The surface covered by this nanobody lay on the ATP synthase delta subunit from Silvanigrellales, and was made up of helical faces, an adjoining loop and a few strand residues.

Target sequence: MKKFSGSLARRYGTALFECAVEASNKVDSSIFDNFVEISSALLVQCDKNMTSYFANPTLSFEEKIKLLDEILNKILMGSKISSEFREFLKIVIANHRFSELTSILKYFLAKADEYRGITRAKIVSAKKLEESSVTDFSDALHNVLNKKVLLETEIDESLRSGFIIKIGNTNVDASLRSRLLNLKESLS

Starting nanobody: QVQLVESGGGLVQAGGSLRLSCGASGTNLRLIAAGWYRQASGKQRELVASILSSGTTYYADSVKGRFTISRDNAKNTVYLQMNSLKPEDTAVYYCKAIVQFPSGVGEYWGQGTQVTVSS

Here is the predicted structure of the unmutated complex.
């Protein structure tokens, strides 16, 4: 088992994920998407200044929650915040874990990708790929992986064979590796 | 690098309409949230409207019923349809977006587009 500084991130991120699934089933299916949107936006805002602010012992819990609400309102550009997500964040603050928030949210988003059948991939190529080729490759990867693929491209001019494919966190079995080689040849 | 490019501003008479566009340049990105802010001369920048990837929208009270925000996910573009324009709507309009990449998340602002509503 891989050990993270994120064992707290795993526990809190799993709790957030379960909360998102439960709320989505119980109240409104769009709530899961709302959790993803909030988490993504918070990652943009969760810097050292913000973390230091919530760690400040001169601020009361009530003052911290008021600031939290102002931040949430700004990062979602006025859109309504799921009360379940907000209550989760209050627990993180109350337990003095706000410094772990970035890790918690990254863990949650990884689980959310898994849940929604999303995988991330990178193509490293000798030349810039045309946008139509990137789209075709994304569609082909989707068909091979049976997952929605978020593709990133990178240029490495030292390559002679055209491109290298990197997928997710590299847990690729032999069957998947064979399919990717066939895909690579069909695109060349 | 992501750039947000606004277009569609200009001069229009009161009661008229304009449609603003904000496109995110680049591939392999997804707009999680996007919105429009405006800044009138001598005033602070204020939120006008926003839309999340889920389709959830927000409108400031001053524009409800007159402005409509929408998005085209295939083009990573957000639109602001502004109807029944008033002189009070005169401002520089800025696009803001929260953008998801395979490697992470970023926040970006456009350079702004002038909207002028003559009485």
């Amino acid at each position: 088992m891989k050990k993270f500084s994120g064992s707290l991130a795993r526990r809190y991120g799993t709790a957030l994920f379960e909360c998102a699934v439960e709320a989505s089933n119980k109240v409104d299916s769009s709530i899961f998407d709302n959790f993803v949107e909030i988490s993504s936006a918070l990652l943009v805002q969760c810097d050292k200044n913000m973390t230091s602010y919530f760690a400040n012992p001169t601020l009361s819990f009530e003052e911290k929650i008021k600031l939290l609400d102002e931040i949430l309102n700004k990062i979602l550009m006025g859109s309504k915040i799921s009360s379940e997500f907000r209550e989760f964040l209050k627990i993180v603050i109350a337990n003095h874990r706000f410094s772990e928030l970035t890790s918690i949210l990254k863990y949650f988003l990884a689980k959310a990708d898994e849940y929604r059948g999303i995988t991330r991939a990178k193509i490293v190529s000798a030349k810039k790929l045309e946008e139509s080729s990137v789209t075709d490759f994304s569609d082909a990867l989707h068909n091979v992986l049976n997952k929605k693929v978020l593709l990133e491209t990178e240029i490495d001019e030292s390559l002679r064979s055209g491109f290298i494919i990197k997928i997710g966190n590299t847990n690729v079995d032999a069957s998947l590796r064979s399919r990717l080689l066939n895909l690579k040849e069909s695109l060349s | 690098q992501v750039q947000l490019v606004e277009s569609g501003g200009g001069l229009v008479q009161a009661g008229g309409s304009l449609r603003l566009s904000c496109g995110a340049s680049g591939t392999n990105l997804r707009l999680i949230a996007a919105g429009w802010y405006r800044q009138a001369s001598g005033k602070q920048r204020e939120l006008v409207a926003s839309i999340l990837s889920s389709g959830t929208t927000y409108y400031a009270d001053s524009v409800k019923g007159r402005f409509t925000i929408s998005r085209d996910n295939a083009k990573n573009t957000v639109y602001l349809q502004m109807n029944s324009l008033k002189p009070e709507d005169t401002a520089v309009y800025y696009c803001k977006a929260i953008v998801q990449f395979p490697s992470g998340v970023g926040e970006y602002w456009g350079q702004g587009t002038q909207v002028t509503v003559s009485s």

Residues are numbered sequentially along each chain, not by an antibody scheme. At the start, the binder's CDR2 loop met target E37 and M77, while CDR1 and CDR3 reached from the helix around target S40 to the strand around L151. All structures and effects on binding were computed, not measured.

The first design, I98F, enlarged a CDR3 residue that rested on target A41. With it in place, the binder appeared in the prediction to roughly match the running best. The ring also reached target V44, I75 and M77, but binder N28 and L52 each lost some packing, which may have offset the gain. Isoleucine stayed.

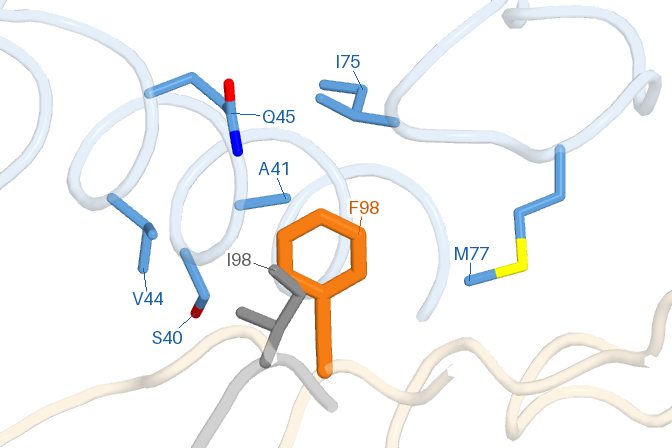
I98F beside target A41, V44, I75 and M77, with the old side chain gray, the new one orange and target residues blue. Only one of the repeated predictions is pictured each time, with dashes for its possible hydrogen bonds; the discussion ignores those that don't recur across predictions.

N28R replaced a CDR1 asparagine that lay against target L151 and hydrogen-bonded to its backbone. The mutation was expected to weaken the complex and was dropped. No reliable pose emerged, but a long, charged arginine may suit that backbone less well than a short amide.

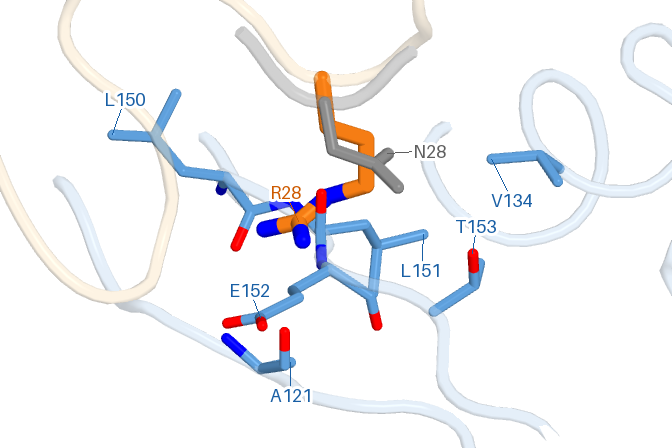
N28R laid onto the earlier pose, near target L150, L151 and E152.

S54G removed the side chain of a CDR2 serine whose backbone hydrogen-bonded to target E37. On this prediction, it would make binding stronger, and the design became the running best. The backbone bond survived while the pose shifted: binder N28 moved from target L151 to E154 and I155, binder I32 reached target A41, and binder R30 left the like-charged target R116. The gain may have come from this resettling.

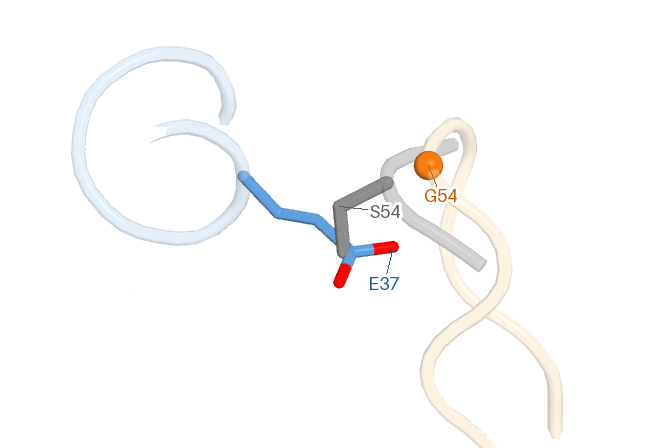
S54G at target E37, with the old binder laid onto the new pose.

S53T added a methyl group to the neighbouring serine, which now only grazed target E37. The modelled binder appeared to fall far short of the running best, so serine stayed. The threonine backbone bonded to E37, but the new contacts of binder N28 and I32 disappeared. A branched side chain may have fitted this turn poorly.

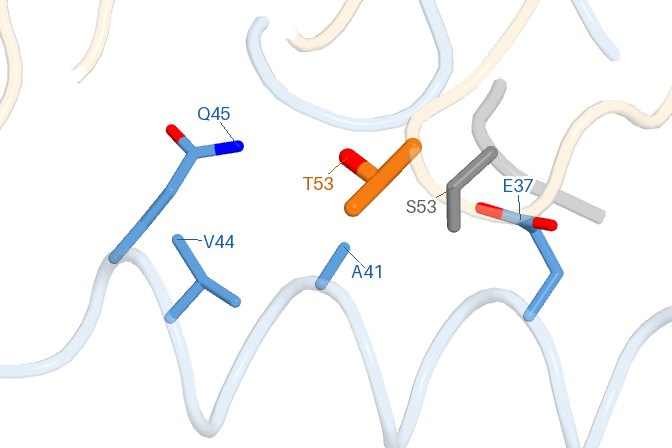
S53T with target E37, A41, V44 and Q45.

Q100F put an aromatic ring in place of a CDR3 glutamine lying against target V44. It was expected to weaken the complex greatly and was discarded. The binder could not be placed with confidence; perhaps the rigid ring lacked room.

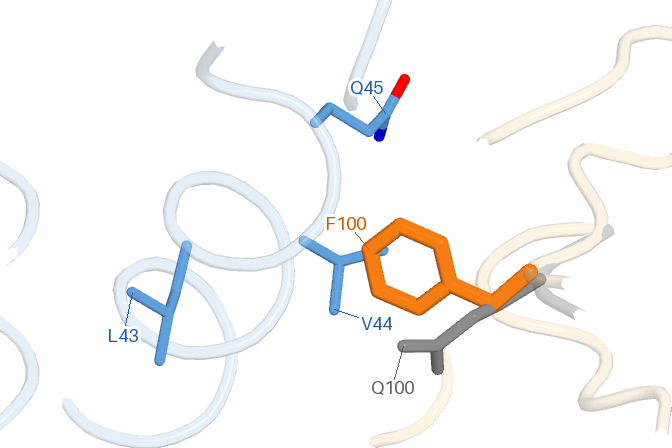
Q100F laid onto the earlier pose, near target L43, V44 and Q45.

A34H enlarged a CDR1 alanine that just brushed target M77. By this calculation, binding would be much weaker, and alanine was kept. The pose was uncertain, although crowding near the methionine was a plausible cause.

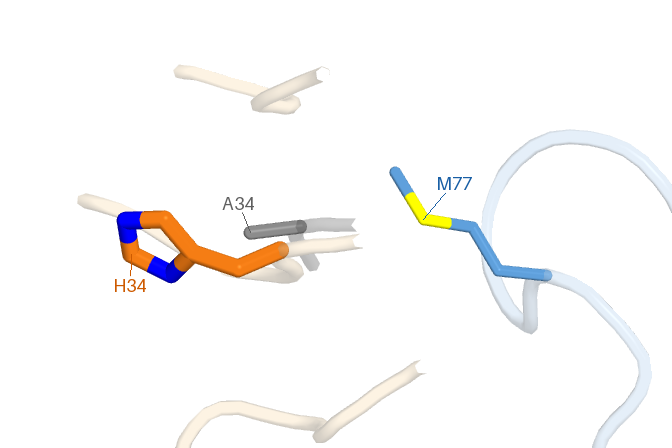
A34H beside target M77.

S50P altered a CDR2 serine that touched target M77 and hydrogen-bonded to its backbone. With proline in place, the binder was predicted to underperform the running best, which stood. Proline contacted target M77 and S79 but could not donate the hydrogen bond, a likely source of the loss. The bond from binder G54 to target E37 also went, as did a salt bridge from binder E107 to target K74.

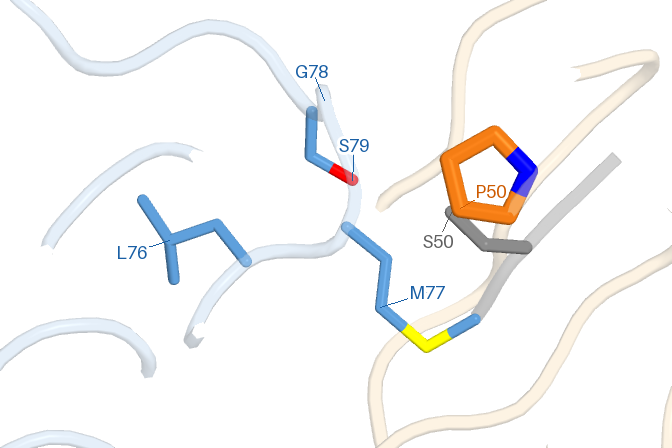
S50P with target L76, M77, G78 and S79.

L52K introduced a charge where a CDR2 leucine nestled against target E37 and L76. A much weaker complex was expected, and the mutation was dropped. There was no dependable pose to inspect. Lysine might have paired with the glutamate, but the position probably needed nonpolar packing more.

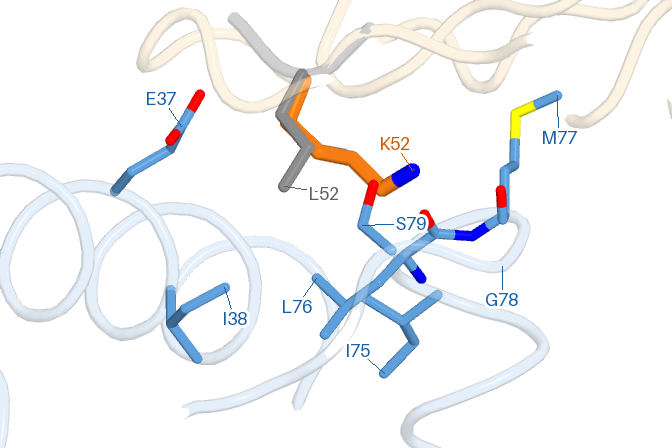
L52K laid onto the earlier pose, near target E37, L76 and S79.

T56Q lengthened a CDR2 threonine that hydrogen-bonded to target E37 through both backbone and side chain. On this prediction, it would make binding far weaker, so threonine remained. Glutamine instead touched target S79 and bonded to the backbone of K80, and the pose shifted. It may have been too long to hold the glutamate.

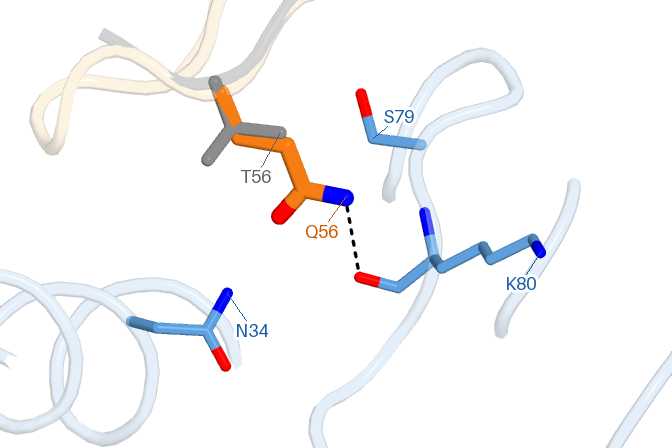
T56Q near target N34, S79 and K80, with the old binder laid onto the new pose.

S103D placed an acid at a CDR3 position with no lasting target contact. The modelled binder appeared about level with the running best, and the mutation was not kept. Aspartate found no steady partner either, which probably explained the tolerance.

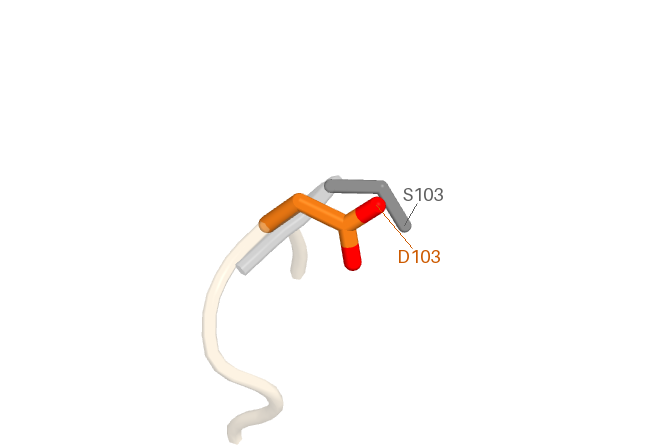
S103D, with no target residue near enough to draw.

A34F returned to the alanine at the edge of target M77, this time with a nonpolar ring. It was expected to weaken the complex severely and was set aside. Again no trustworthy pose formed. The similar results for histidine and phenylalanine pointed to size rather than polarity.

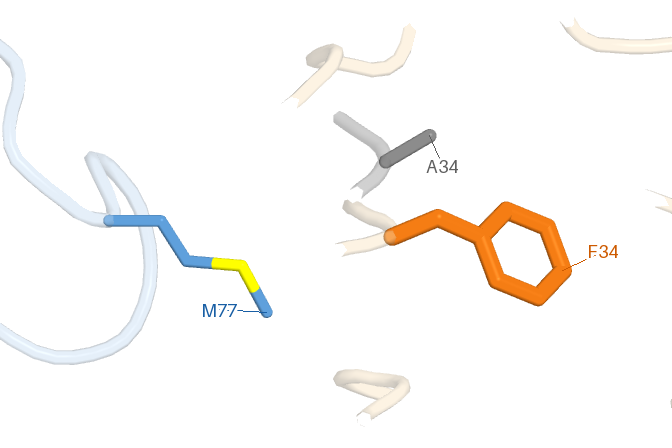
A34F beside target M77.

Q100E exchanged the amide next to target V44 for an acid of similar shape. As computed, binding would be far weaker, and glutamine stayed. The pose was unresolved, but charge beside a nonpolar valine may have been costly. Together with Q100F, this suggested a need for a side chain both neutral and flexible.

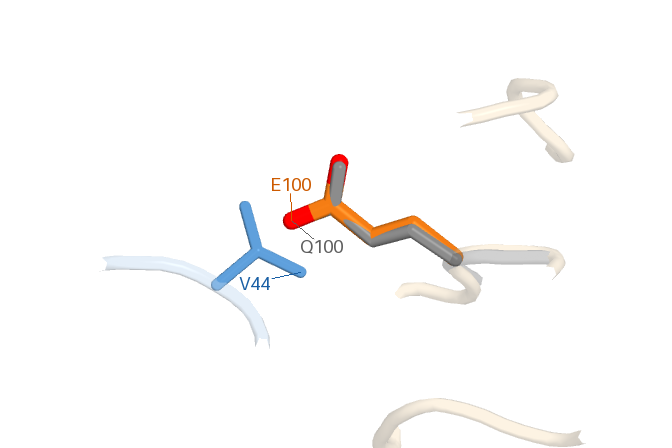
Q100E laid onto the earlier pose, near target V44.

A33V modestly enlarged a CDR1 alanine resting on target M77. With valine in place, the binder was predicted to outbind the running best, and the mutation was carried forward alongside S54G. Valine touched target L76 as well as M77, probably filling nonpolar space. The pose shifted too, returning binder N28 to target L151 and binder R30 to the vicinity of target R116. Those same changes had accompanied the loss with T56Q, so added packing was the likelier benefit.

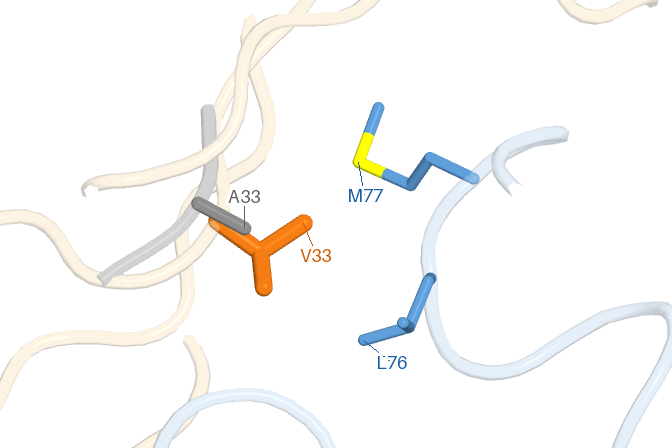
A33V at target L76 and M77, with the old binder laid onto the new pose.

L52I moved the branch point of the leucine that now contacted target E37, L76 and S79. The mutation was expected to weaken the complex sharply and was rejected. Of those partners, isoleucine kept only S79. In the shifted pose, binder S53 and G54 lost their backbone bonds to target E37, and binder Y37 left target M77. New polar contacts, including a salt bridge from binder R30 to target E37, apparently did not compensate. Leucine's shape seemed to matter as well as its hydrophobicity.

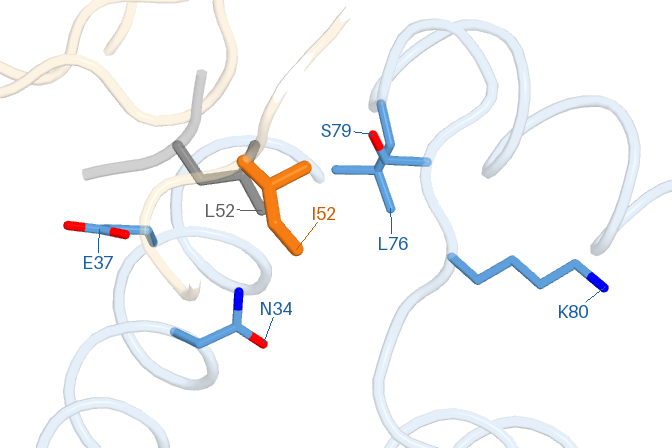
L52I with target E37, L76 and S79.

P102G replaced a CDR3 proline that leaned on target E152 and made a backbone hydrogen bond to target R120. On this prediction, it would make binding weaker, so proline stayed. Glycine held no steady contact, the pose moved, and binder N28 and S53 lost hydrogen bonds. The ring had probably kept the loop in shape.

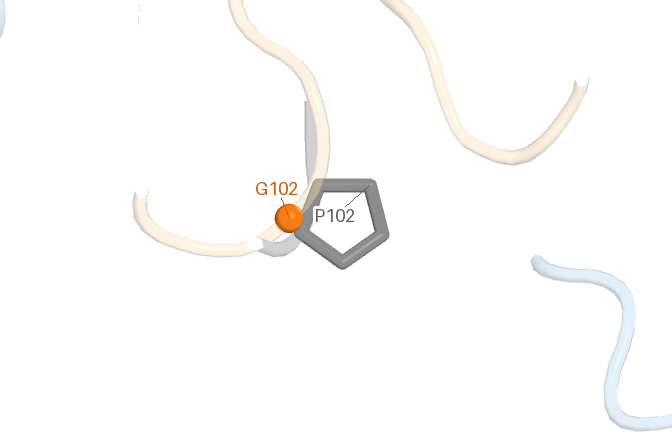
P102G with the old binder laid onto the new pose and no target residue near enough to draw.

G54S restored the original serine where the glycine backbone bonded to target E37. The modelled binder appeared roughly to equal the running best, and glycine was retained. Serine added a side-chain bond to E37, while binder I98 lost touch with target S40. Glycine's earlier advantage thus seemed to depend on context, fading once A33V was present.

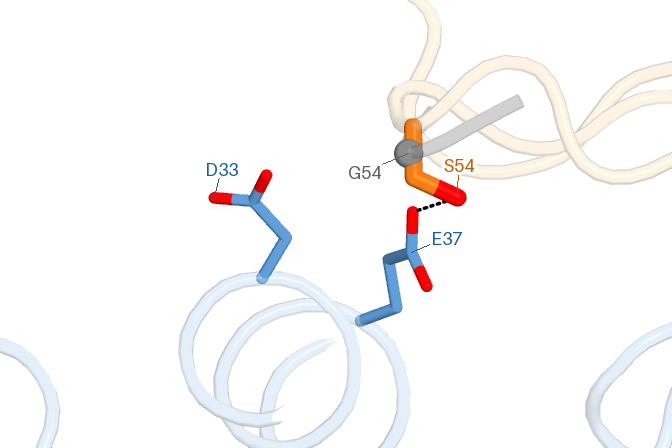
G54S with target D33 and E37.

The best design overall carried A33V and S54G. It was predicted to bind far better than the starting nanobody, with moderate confidence in the modelled interface.

Final sequence: QVQLVESGGGLVQAGGSLRLSCGASGTNLRLIVAGWYRQASGKQRELVASILSGGTTYYADSVKGRFTISRDNAKNTVYLQMNSLKPEDTAVYYCKAIVQFPSGVGEYWGQGTQVTVSS

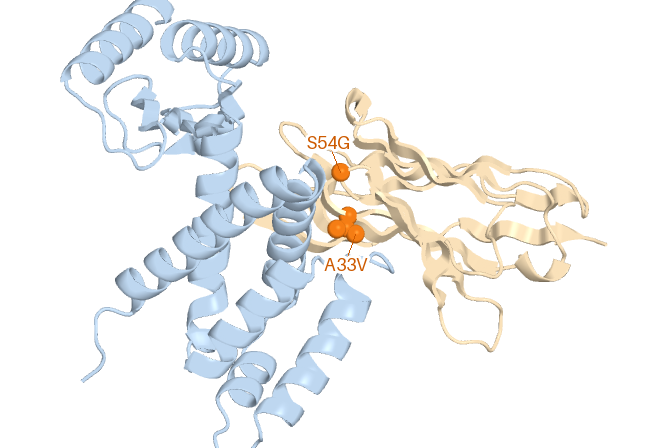
The final complex, with the target pale blue, the binder pale orange and the changes from the start, A33V and S54G, as orange spheres.

The predictions favored a binder that met target L76 and M77 with closely fitted nonpolar side chains: valine at binder position 33 and leucine at 52, supported by framework Y37 and L47 and by a hydrogen bond from binder S50. Target E37 was best served by a compact CDR2 turn, with serine at 53, glycine or serine at 54 once V33 was present, and threonine retained at 56. Elsewhere in the binder they favored asparagine at 28, neutral glutamine at 100 and rigid proline at 102, with nonpolar I98 and V105 covering the helix around target V44. They disfavored rings at 34, a ring or an acid at 100, arginine at 28, proline at 50, and a positive charge or altered branching at 52.